User: The target is a MOSC domain-containing protein from Gloeobacterales: MDTPHTGTRFITTTEFEAALPELLTSPQTEGVLEMIVVRPKKNERRVVQEIYLACETGMEGDRWLKSDPVPKPAAQISLMNSRVLEFIAIERHRMALAGDNLIVDFDLSENNLLPGQILVIGEVLLEVTSEPHRGCRKFNERFGKDALKFINHPWRSALHLRGIYARVVKPGIVRVTDKIRKADTAPSM

The starting design is a 67-residue minibinder: NDLDNLTDEEKEAIIEFMEKTLIYLKEQGVDPAILEFLYDFAEAIFLYFTSDDDDDFDFIEFLFSDN

Co-folded model of the target and the binder:
Amino acid sequence: MDTPHTGTRFITTTEFEAALPELLTSPQTEGVLEMIVVRPKKNERRVVQEIYLACETGMEGDRWLKSDPVPKPAAQISLMNSRVLEFIAIERHRMALAGDNLIVDFDLSENNLLPGQILVIGEVLLEVTSEPHRGCRKFNERFGKDALKFINHPWRSALHLRGIYARVVKPGIVRVTDKIRKADTAPSM
Amino acid sequence: NDLDNLTDEEKEAIIEFMEKTLIYLKEQGVDPAILEFLYDFAEAIFLYFTSDDDDDFDFIEFLFSDN
């Protein structure tokens, strides 16, 4: 197969450094669910306008339930900041390649969210987990070396540029354009 | 050969050790250029450890290729 050089441009470290202050301006109190991505199987992505989230099985149709050796509860649902992802992807149709389930215009950094925080999206409640979210080889192939190194860098780990994980604690449907916000307390788990 | 036989827990421990070492070296005032080289090396190790058996990850290419 041809290399990324034959038509795919990747963001450089210098460009990311320049954009970062603007990318960090997402809302901290009320954000927006901008994209929903289902991953039915390896290397398959489906962008949908709404989806059911269940406590036991996660996102309907997502391959998380089939994870080898077993599904990790702390990694049930992935979220990524929409401004960061749009910047890294350059072209909107490439945003789903990241593989995160919920793409949100919301501040996902440790300054806003800590593990245990409950998020409300539509009727669904999610609990932020402590599961590390780190770019891997596929991210490198899709978005380039500079973006991978930038988001994985230990000096920027608190920003959660790669995203966060959560688990479903109240099931329901989420829809693109739903608001995302923090709740005061979680249901007992 | 021995790297191929590591458990997932051992791989995670090595990655954690490398990250803690980078933080320690930063606190000791090591030259930022040296820290970035060491981070590049640690990232290559991380990608090697997290590659599937079907992957042909090229460690040297990663370290020295352009974006």
């Amino acid at each position: 197969m041809d290399t990324p050089h034959t038509g795919t441009r990747f963001i450089t470290t210098t460009e990311f450094e320049a954009a970062l202050p603007e990318l960090l301006t997402s809302p901290q109190t009320e954000g927006v669910l901008e994209m929903i991505v289902v991953r039915p199987k390896k290397n398959e992505r489906r962008v949908v306008q709404e989806i059911y989230l269940a406590c036991e099985t996660g996102m309907e149709g997502d391959r998380w339930l089939k994870s080898d050796p077993v599904p990790k509860p702390a990694a049930q649902i992935s979220l990524m900041n929409s401004r960061v992802l749009e910047f890294i992807a350059i072209e909107r149709h490439r945003m789903a390649l990241a593989g995160d389930n919920l793409i949100v215009d919301f501040d996902l950094s440790e300054n806003n969210l800590l593990p245990g925080q409950i998020l409300v999206i539509g009727e669904v409640l999610l609990e932020v987990t402590s599961e590390p979210h780190r770019g891997c080889r596929k991210f490198n192939e899709r978005f380039g070396k500079d973006a991978l190194k930038f988001i994985n860098h230990p000096w920027r780990s608190a920003l959660h540029l790669r995203g966060i994980y959560a688990r479903v604690v109240k099931p329901g449907i989420v829809r693109v354009t739903d608001k995302i916000r923090k709740a005061d307390t979680a249901p007992s788990m | 050969n021995d790297l191929d036989n590591l458990t997932d827990e051992e791989k995670e421990a090595i990655i954690e050790f490398m990250e803690k070492t980078l933080i320690y070296l930063k606190e000791q005032g090591v030259d930022p250029a040296i820290l970035e080289f060491l981070y590049d090396f640690a990232e290559a190790i991380f990608l090697y450890f997290t590659s599937d058996d079907d992957d042909d990850f090229d460690f040297i290419e990663f370290l020295f290729s352009d974006n």

Where do they meet?

Expert: All structures and binding outcomes here are predictions, with no affinity measurements behind them. The binder's second helix lies across target L148, K149, N152 and H153, its first helix reaches target R134 and W155, and its third helix and tail meet target K145. The site is rich in positive charge, and binder E19, E43, D40 and D55 form salt bridges with it.

User: What happens with E10Q and F62W?

Expert: Binder E10, in helix 1, has no lasting target contact. F62, in helix 3, rests against target N140, K145 and L148, with a backbone hydrogen bond to K145. The mutant is predicted to bind more tightly and becomes the parent sequence.

W62 keeps the backbone bond, lies against target K145 and K149, and hydrogen-bonds to N140. Since Q10 stays off the interface, the likelier contributor is tryptophan, a broad ring with a hydrogen-bond donor, though neither substitution is tested alone.

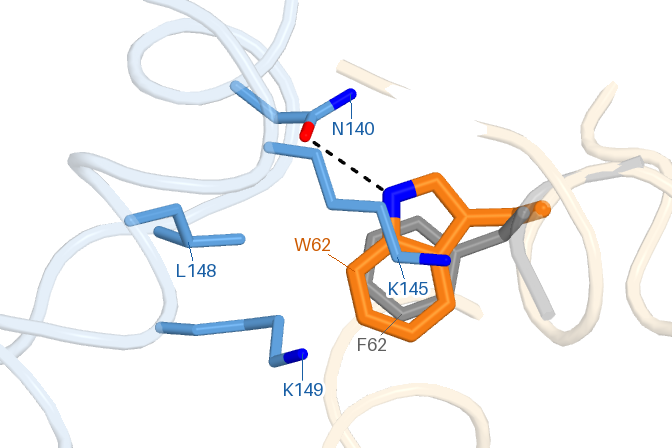
F62W beside target N140, K145, L148 and K149, with the old side chain gray, the new one orange and target residues blue. These views use one predicted model apiece and draw its polar contacts as dashes; some don't hold up in repeat predictions, and the text doesn't count them.

User: What about I15E, I23H, E36R and Y39L?

Expert: In helix 1, I15 grazes target R134 and I23 leans on target W155. In helix 2, E36 hydrogen-bonds to target H153, while Y39 nestles among target K149, N152, H153 and P154, bonding to the backbone there. The predicted loss is large, and the mutant cannot be placed reliably. Disturbing so many neighboring contacts may be responsible.

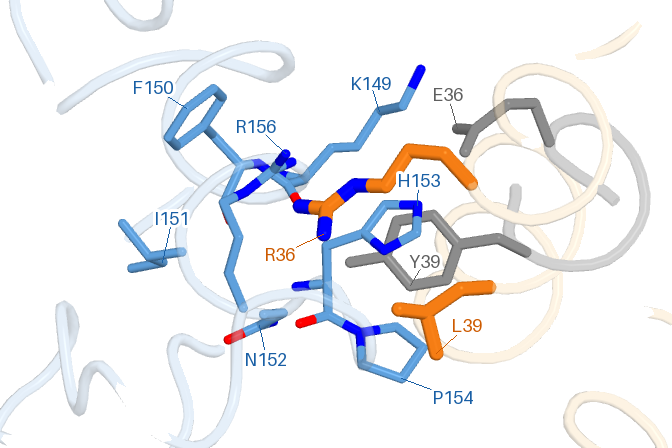
Y39L and E36R, overlaid on the parent's pose, near target K149, N152, H153 and P154.

User: And E19W with D54W?

Expert: E19, in helix 1, forms a salt bridge with target R134; the binder's loop residue D54 has no regular partner. This mutant is predicted to bind far more weakly, with no dependable binding geometry. Losing the charge pair is a plausible cause.

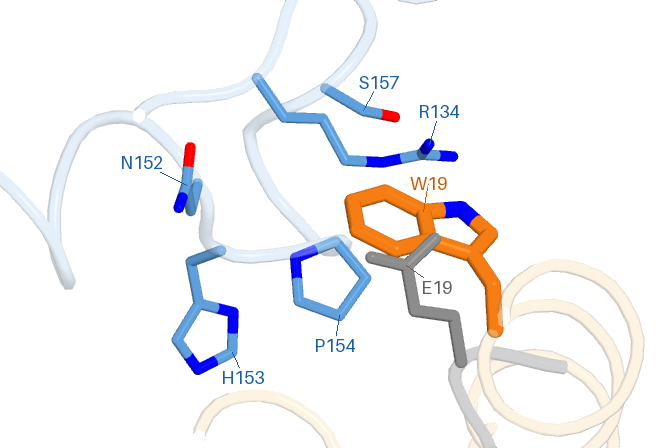
E19W near target R134, N152, H153 and P154.

User: How do L22A and F46Y fare?

Expert: L22, in helix 1, brushes target P154 and W155, and F46, in helix 2, covers target R134, G135 and C136. The pair brings a large predicted loss. A22 loses touch with the target, Y46 retains only target R134, and binder I23 and Y39 let go of target W155 and K149, respectively. Either a cavity left by alanine or the added hydroxyl could shift the helices.

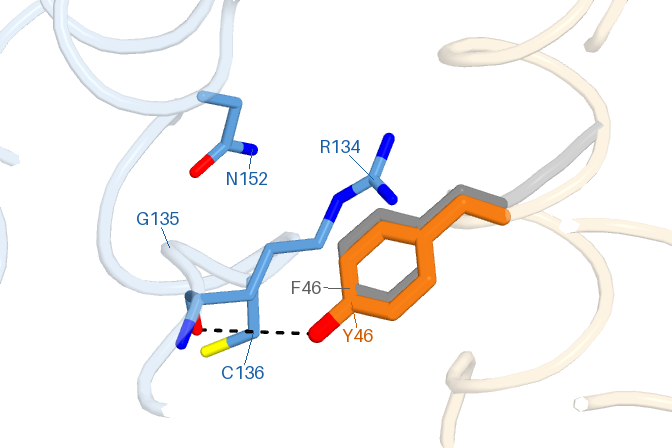
F46Y beside target R134, G135, C136 and N152.

User: What do W62M and N67V do?

Expert: W62 hydrogen-bonds to target N140 and lies on K145 and K149. The binder's terminal N67 bonds to the backbone of target I11, K145 and D146. Predicted binding is much weaker, and the placement is uncertain. Neither new side chain can donate a hydrogen bond, which may unfasten this end of the binder.

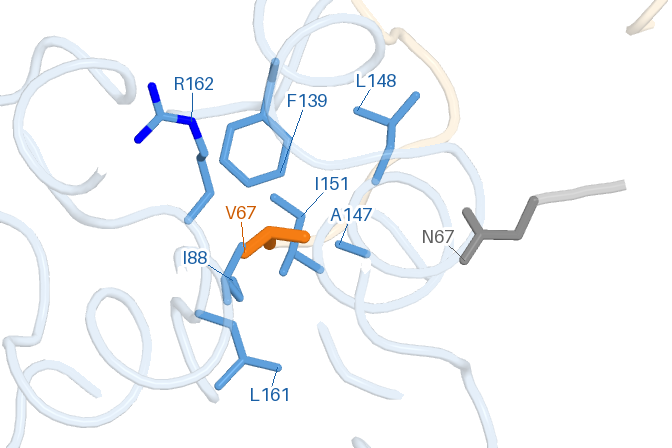
N67V, overlaid on the parent's pose, with target F139, A147, L148 and I151.

User: What about T50D and D55E?

Expert: Both sit in the binder loop after helix 2. T50 skims target C136 and R137, and D55 now lies near the like-charged target E141. The result is a predicted gain, and both substitutions enter the parent sequence.

D50 hydrogen-bonds to the backbone of target R137, while E55 remains near E141. The new bond may secure the loop, outweighing a lost contact between binder L47 and target C136.

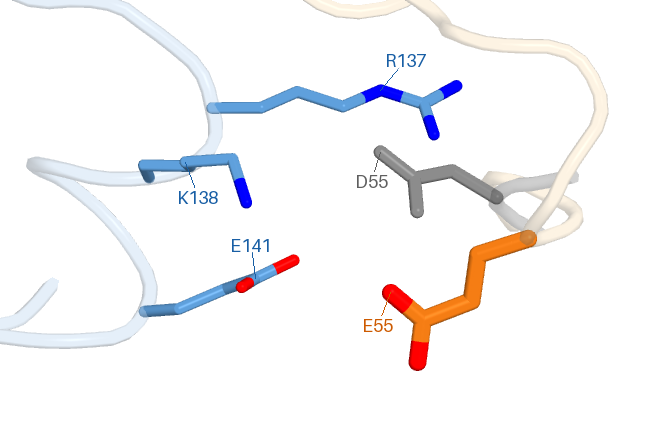
D55E near target R137, K138 and E141.

User: And Y39F, F46E, L47Q and N67L together?

Expert: Y39 and N67 bond to the target backbone, F46 covers target R134 through C136, and L47, in helix 2, meets target R137 and L148. A large predicted loss follows.

F39 preserves the ring's packing but lacks its hydrogen bonds, Q47 loses target L148, and L67 disengages. E46 gains a salt bridge with target R134, apparently too little to compensate.

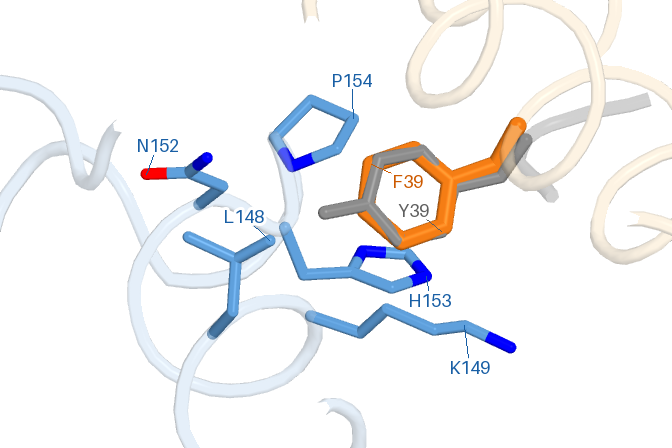
Y39F among target L148, K149, N152, H153 and P154.

User: What comes of Y39H with F57L?

Expert: Y39 bonds to the backbone of target K149 and H153, and loop residue F57 rests on target R137. The mutant is predicted to bind much more weakly, and no trustworthy complex emerges. Histidine may be too short to replace tyrosine's bonds, and leucine offers arginine no aromatic face.

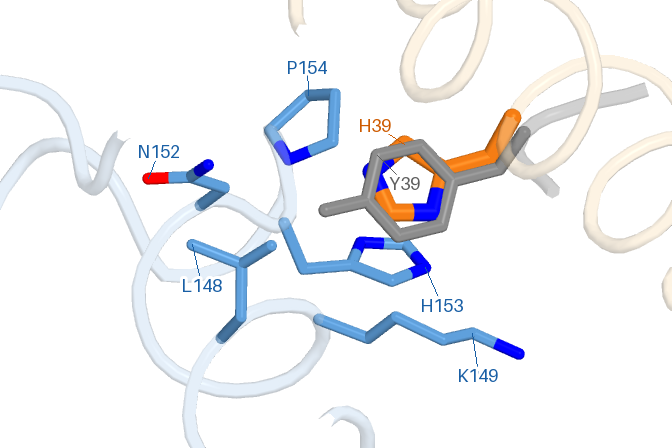
Y39H among target L148, K149, N152, H153 and P154.

User: How about L22Y and D53V?

Expert: L22 lightly contacts target P154 and W155, while loop residue D53 has no persistent contact. There is a large predicted loss, with the binder's position unresolved. Tyrosine might crowd the space near target W155, but no reliable contacts confirm this.

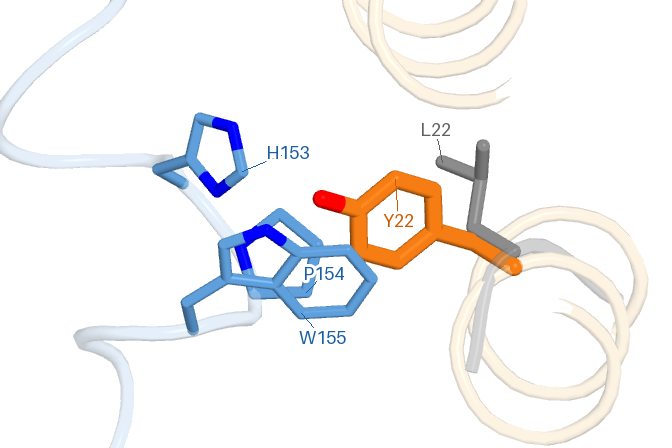
L22Y, overlaid on the parent's pose, near target H153, P154 and W155.

User: And E36R with L47I?

Expert: E36 hydrogen-bonds to target H153, and L47 sits against target R137 and L148. Predicted binding weakens sharply, leaving no credible arrangement to inspect. Both mutants carrying E36R fare badly, suggesting that arginine is unwelcome beside this basic site, though isoleucine's branching could also spoil the fit.

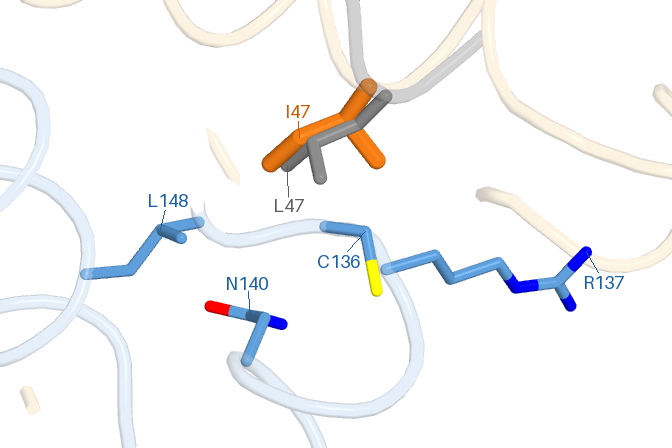
L47I beside target C136, R137, N140 and L148.

User: What happens with L35F and E55R?

Expert: L35, in helix 2, just reaches target W155, and E55 lies near target E141. The predicted loss is large. F35 meets target H153 and W155, but binder I23 loses W155 and binder F46 loses target C136. R55 removes the like-charge pairing without finding a partner. The bulkier ring may displace existing packing.

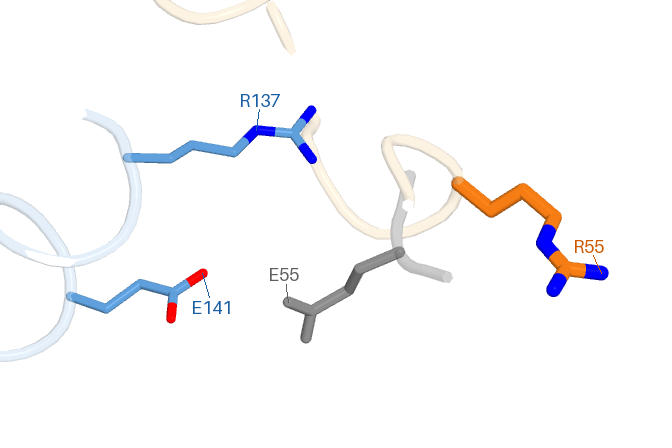
E55R near target R137 and E141.

User: What about L22F and D54K?

Expert: L22 sits at the edge of target P154 and W155, and D54 has no settled contact. This mutant is predicted to bind far more weakly. F22 spreads over target H153, P154 and W155, while binder I23 and F57 lose target W155 and R137, respectively. The ring may crowd its neighbor, and K54, though unengaged, makes the binder's charge less complementary to the site.

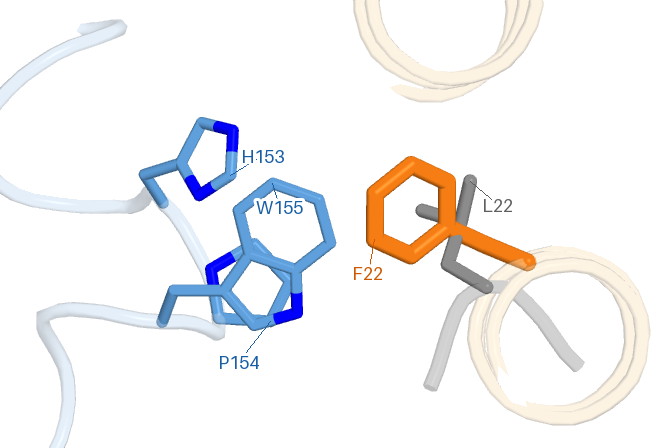
L22F beside target H153, P154 and W155.

User: How do K11R, E43V, D52E and F59M fare?

Expert: Binder K11, in helix 1, and F59, in helix 3, lie off the interface. E43, in helix 2, pairs with target R134, hydrogen-bonds to N152 and touches L148. Loop residue D52 forms a salt bridge with target K42. The mutant shows a predicted gain and becomes the parent sequence.

V43 only grazes target L148, E52 only grazes target K42, and R11 and M59 remain unengaged. However, binder E12 and I15 now engage target R134, and binder E19 reaches target P154. Helix 1 may settle closer, but no single substitution can take the credit.

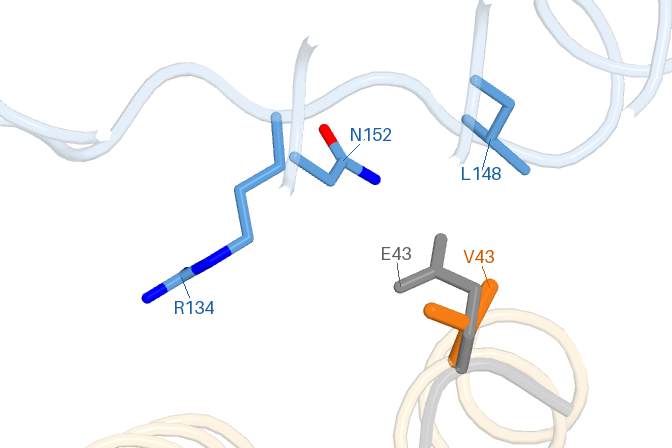
E43V near target R134, L148 and N152.

User: What do L22Y and D53V do in this parent sequence?

Expert: L22 now rests on target W155, and D53 is near the like-charged target E141. The pair again gives a large predicted loss. Y22 hydrogen-bonds to target H153 and V53 meets target R137 and K138, but binder positions 22, 23 and 35 all lose target W155. The new bond probably cannot repay that hydrophobic packing.

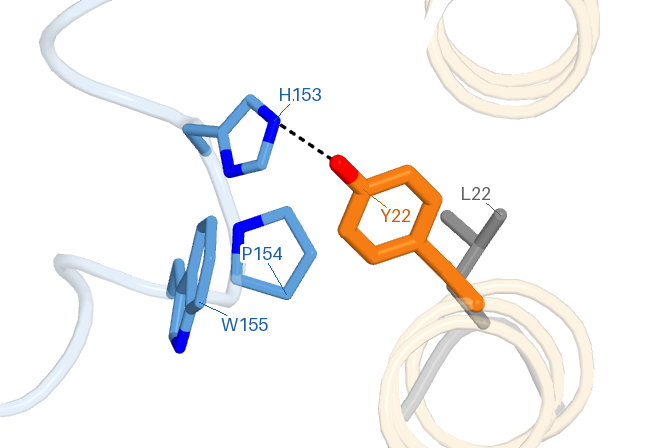
L22Y beside target H153, P154 and W155.

User: And Y24E with D53V?

Expert: Y24, in helix 1, makes no sustained target contact, and D53 neighbors target E141. Predicted binding is about the same, so the parent sequence stays. V53 lies against target R137 and K138, and binder E52 and D54 engage target K42, without evident benefit. This tolerance of V53 points to L22Y as the likely cause of the preceding loss.

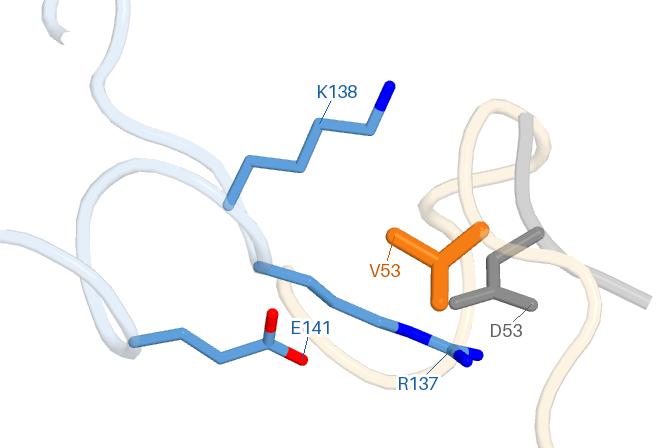
D53V near target R137, K138 and E141.

User: What about F46A with D53V?

Expert: F46 covers target R134 and G135, and D53 sits near target E141. Predicted binding is essentially unchanged, and neither substitution is kept. A46 leaves the interface, binder E19 and I23 lose target P154, and V53 touches target R137. The ring at 46 seems dispensable in this parent, unless valine offsets its removal.

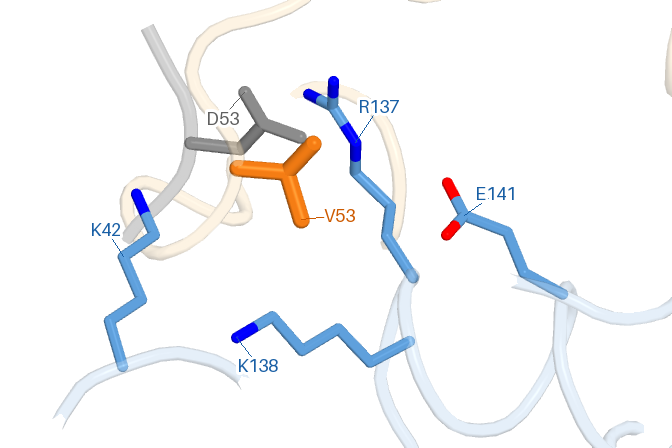
D53V with target K42, R137, K138 and E141.

User: Which design is best overall?

Expert: It carries E10Q, K11R, E43V, T50D, D52E, D55E, F59M and F62W, has a confidently modelled interface, and is predicted to bind far more tightly than the start: NDLDNLTDEQREAIIEFMEKTLIYLKEQGVDPAILEFLYDFAVAIFLYFDSEDDEDFDMIEWLFSDN

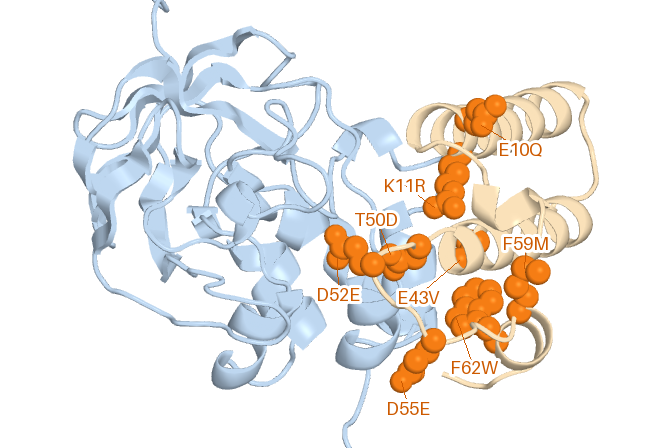
The final complex, with the target pale blue, the binder pale orange and side chains that differ from the start as orange spheres.

User: What does this target want from a binder?

Expert: The predictions favor acidic side chains facing its basic ones: binder E12 and E19 at target R134, and binder D40 at target K149. They also favor well-placed hydrogen bonds, from binder E36 to target H153, from binder W62 to target N140, and from binder Y39, D50 and N67 to the target backbone.

For packing, they favor aliphatic side chains at binder 22, 23 and 35 around target W155, with binder L47 and F57 against target R137. Position 43 need not be acidic, and 24, 46 and 53 tolerate some change.

They argue against shrinking L22, placing aromatic rings at 22 or 35, reversing the charge at 36, 54 or 55, and removing hydrogen-bonding groups at 39, 62 or 67. Because the substitutions come in groups, each of these preferences remains an inference.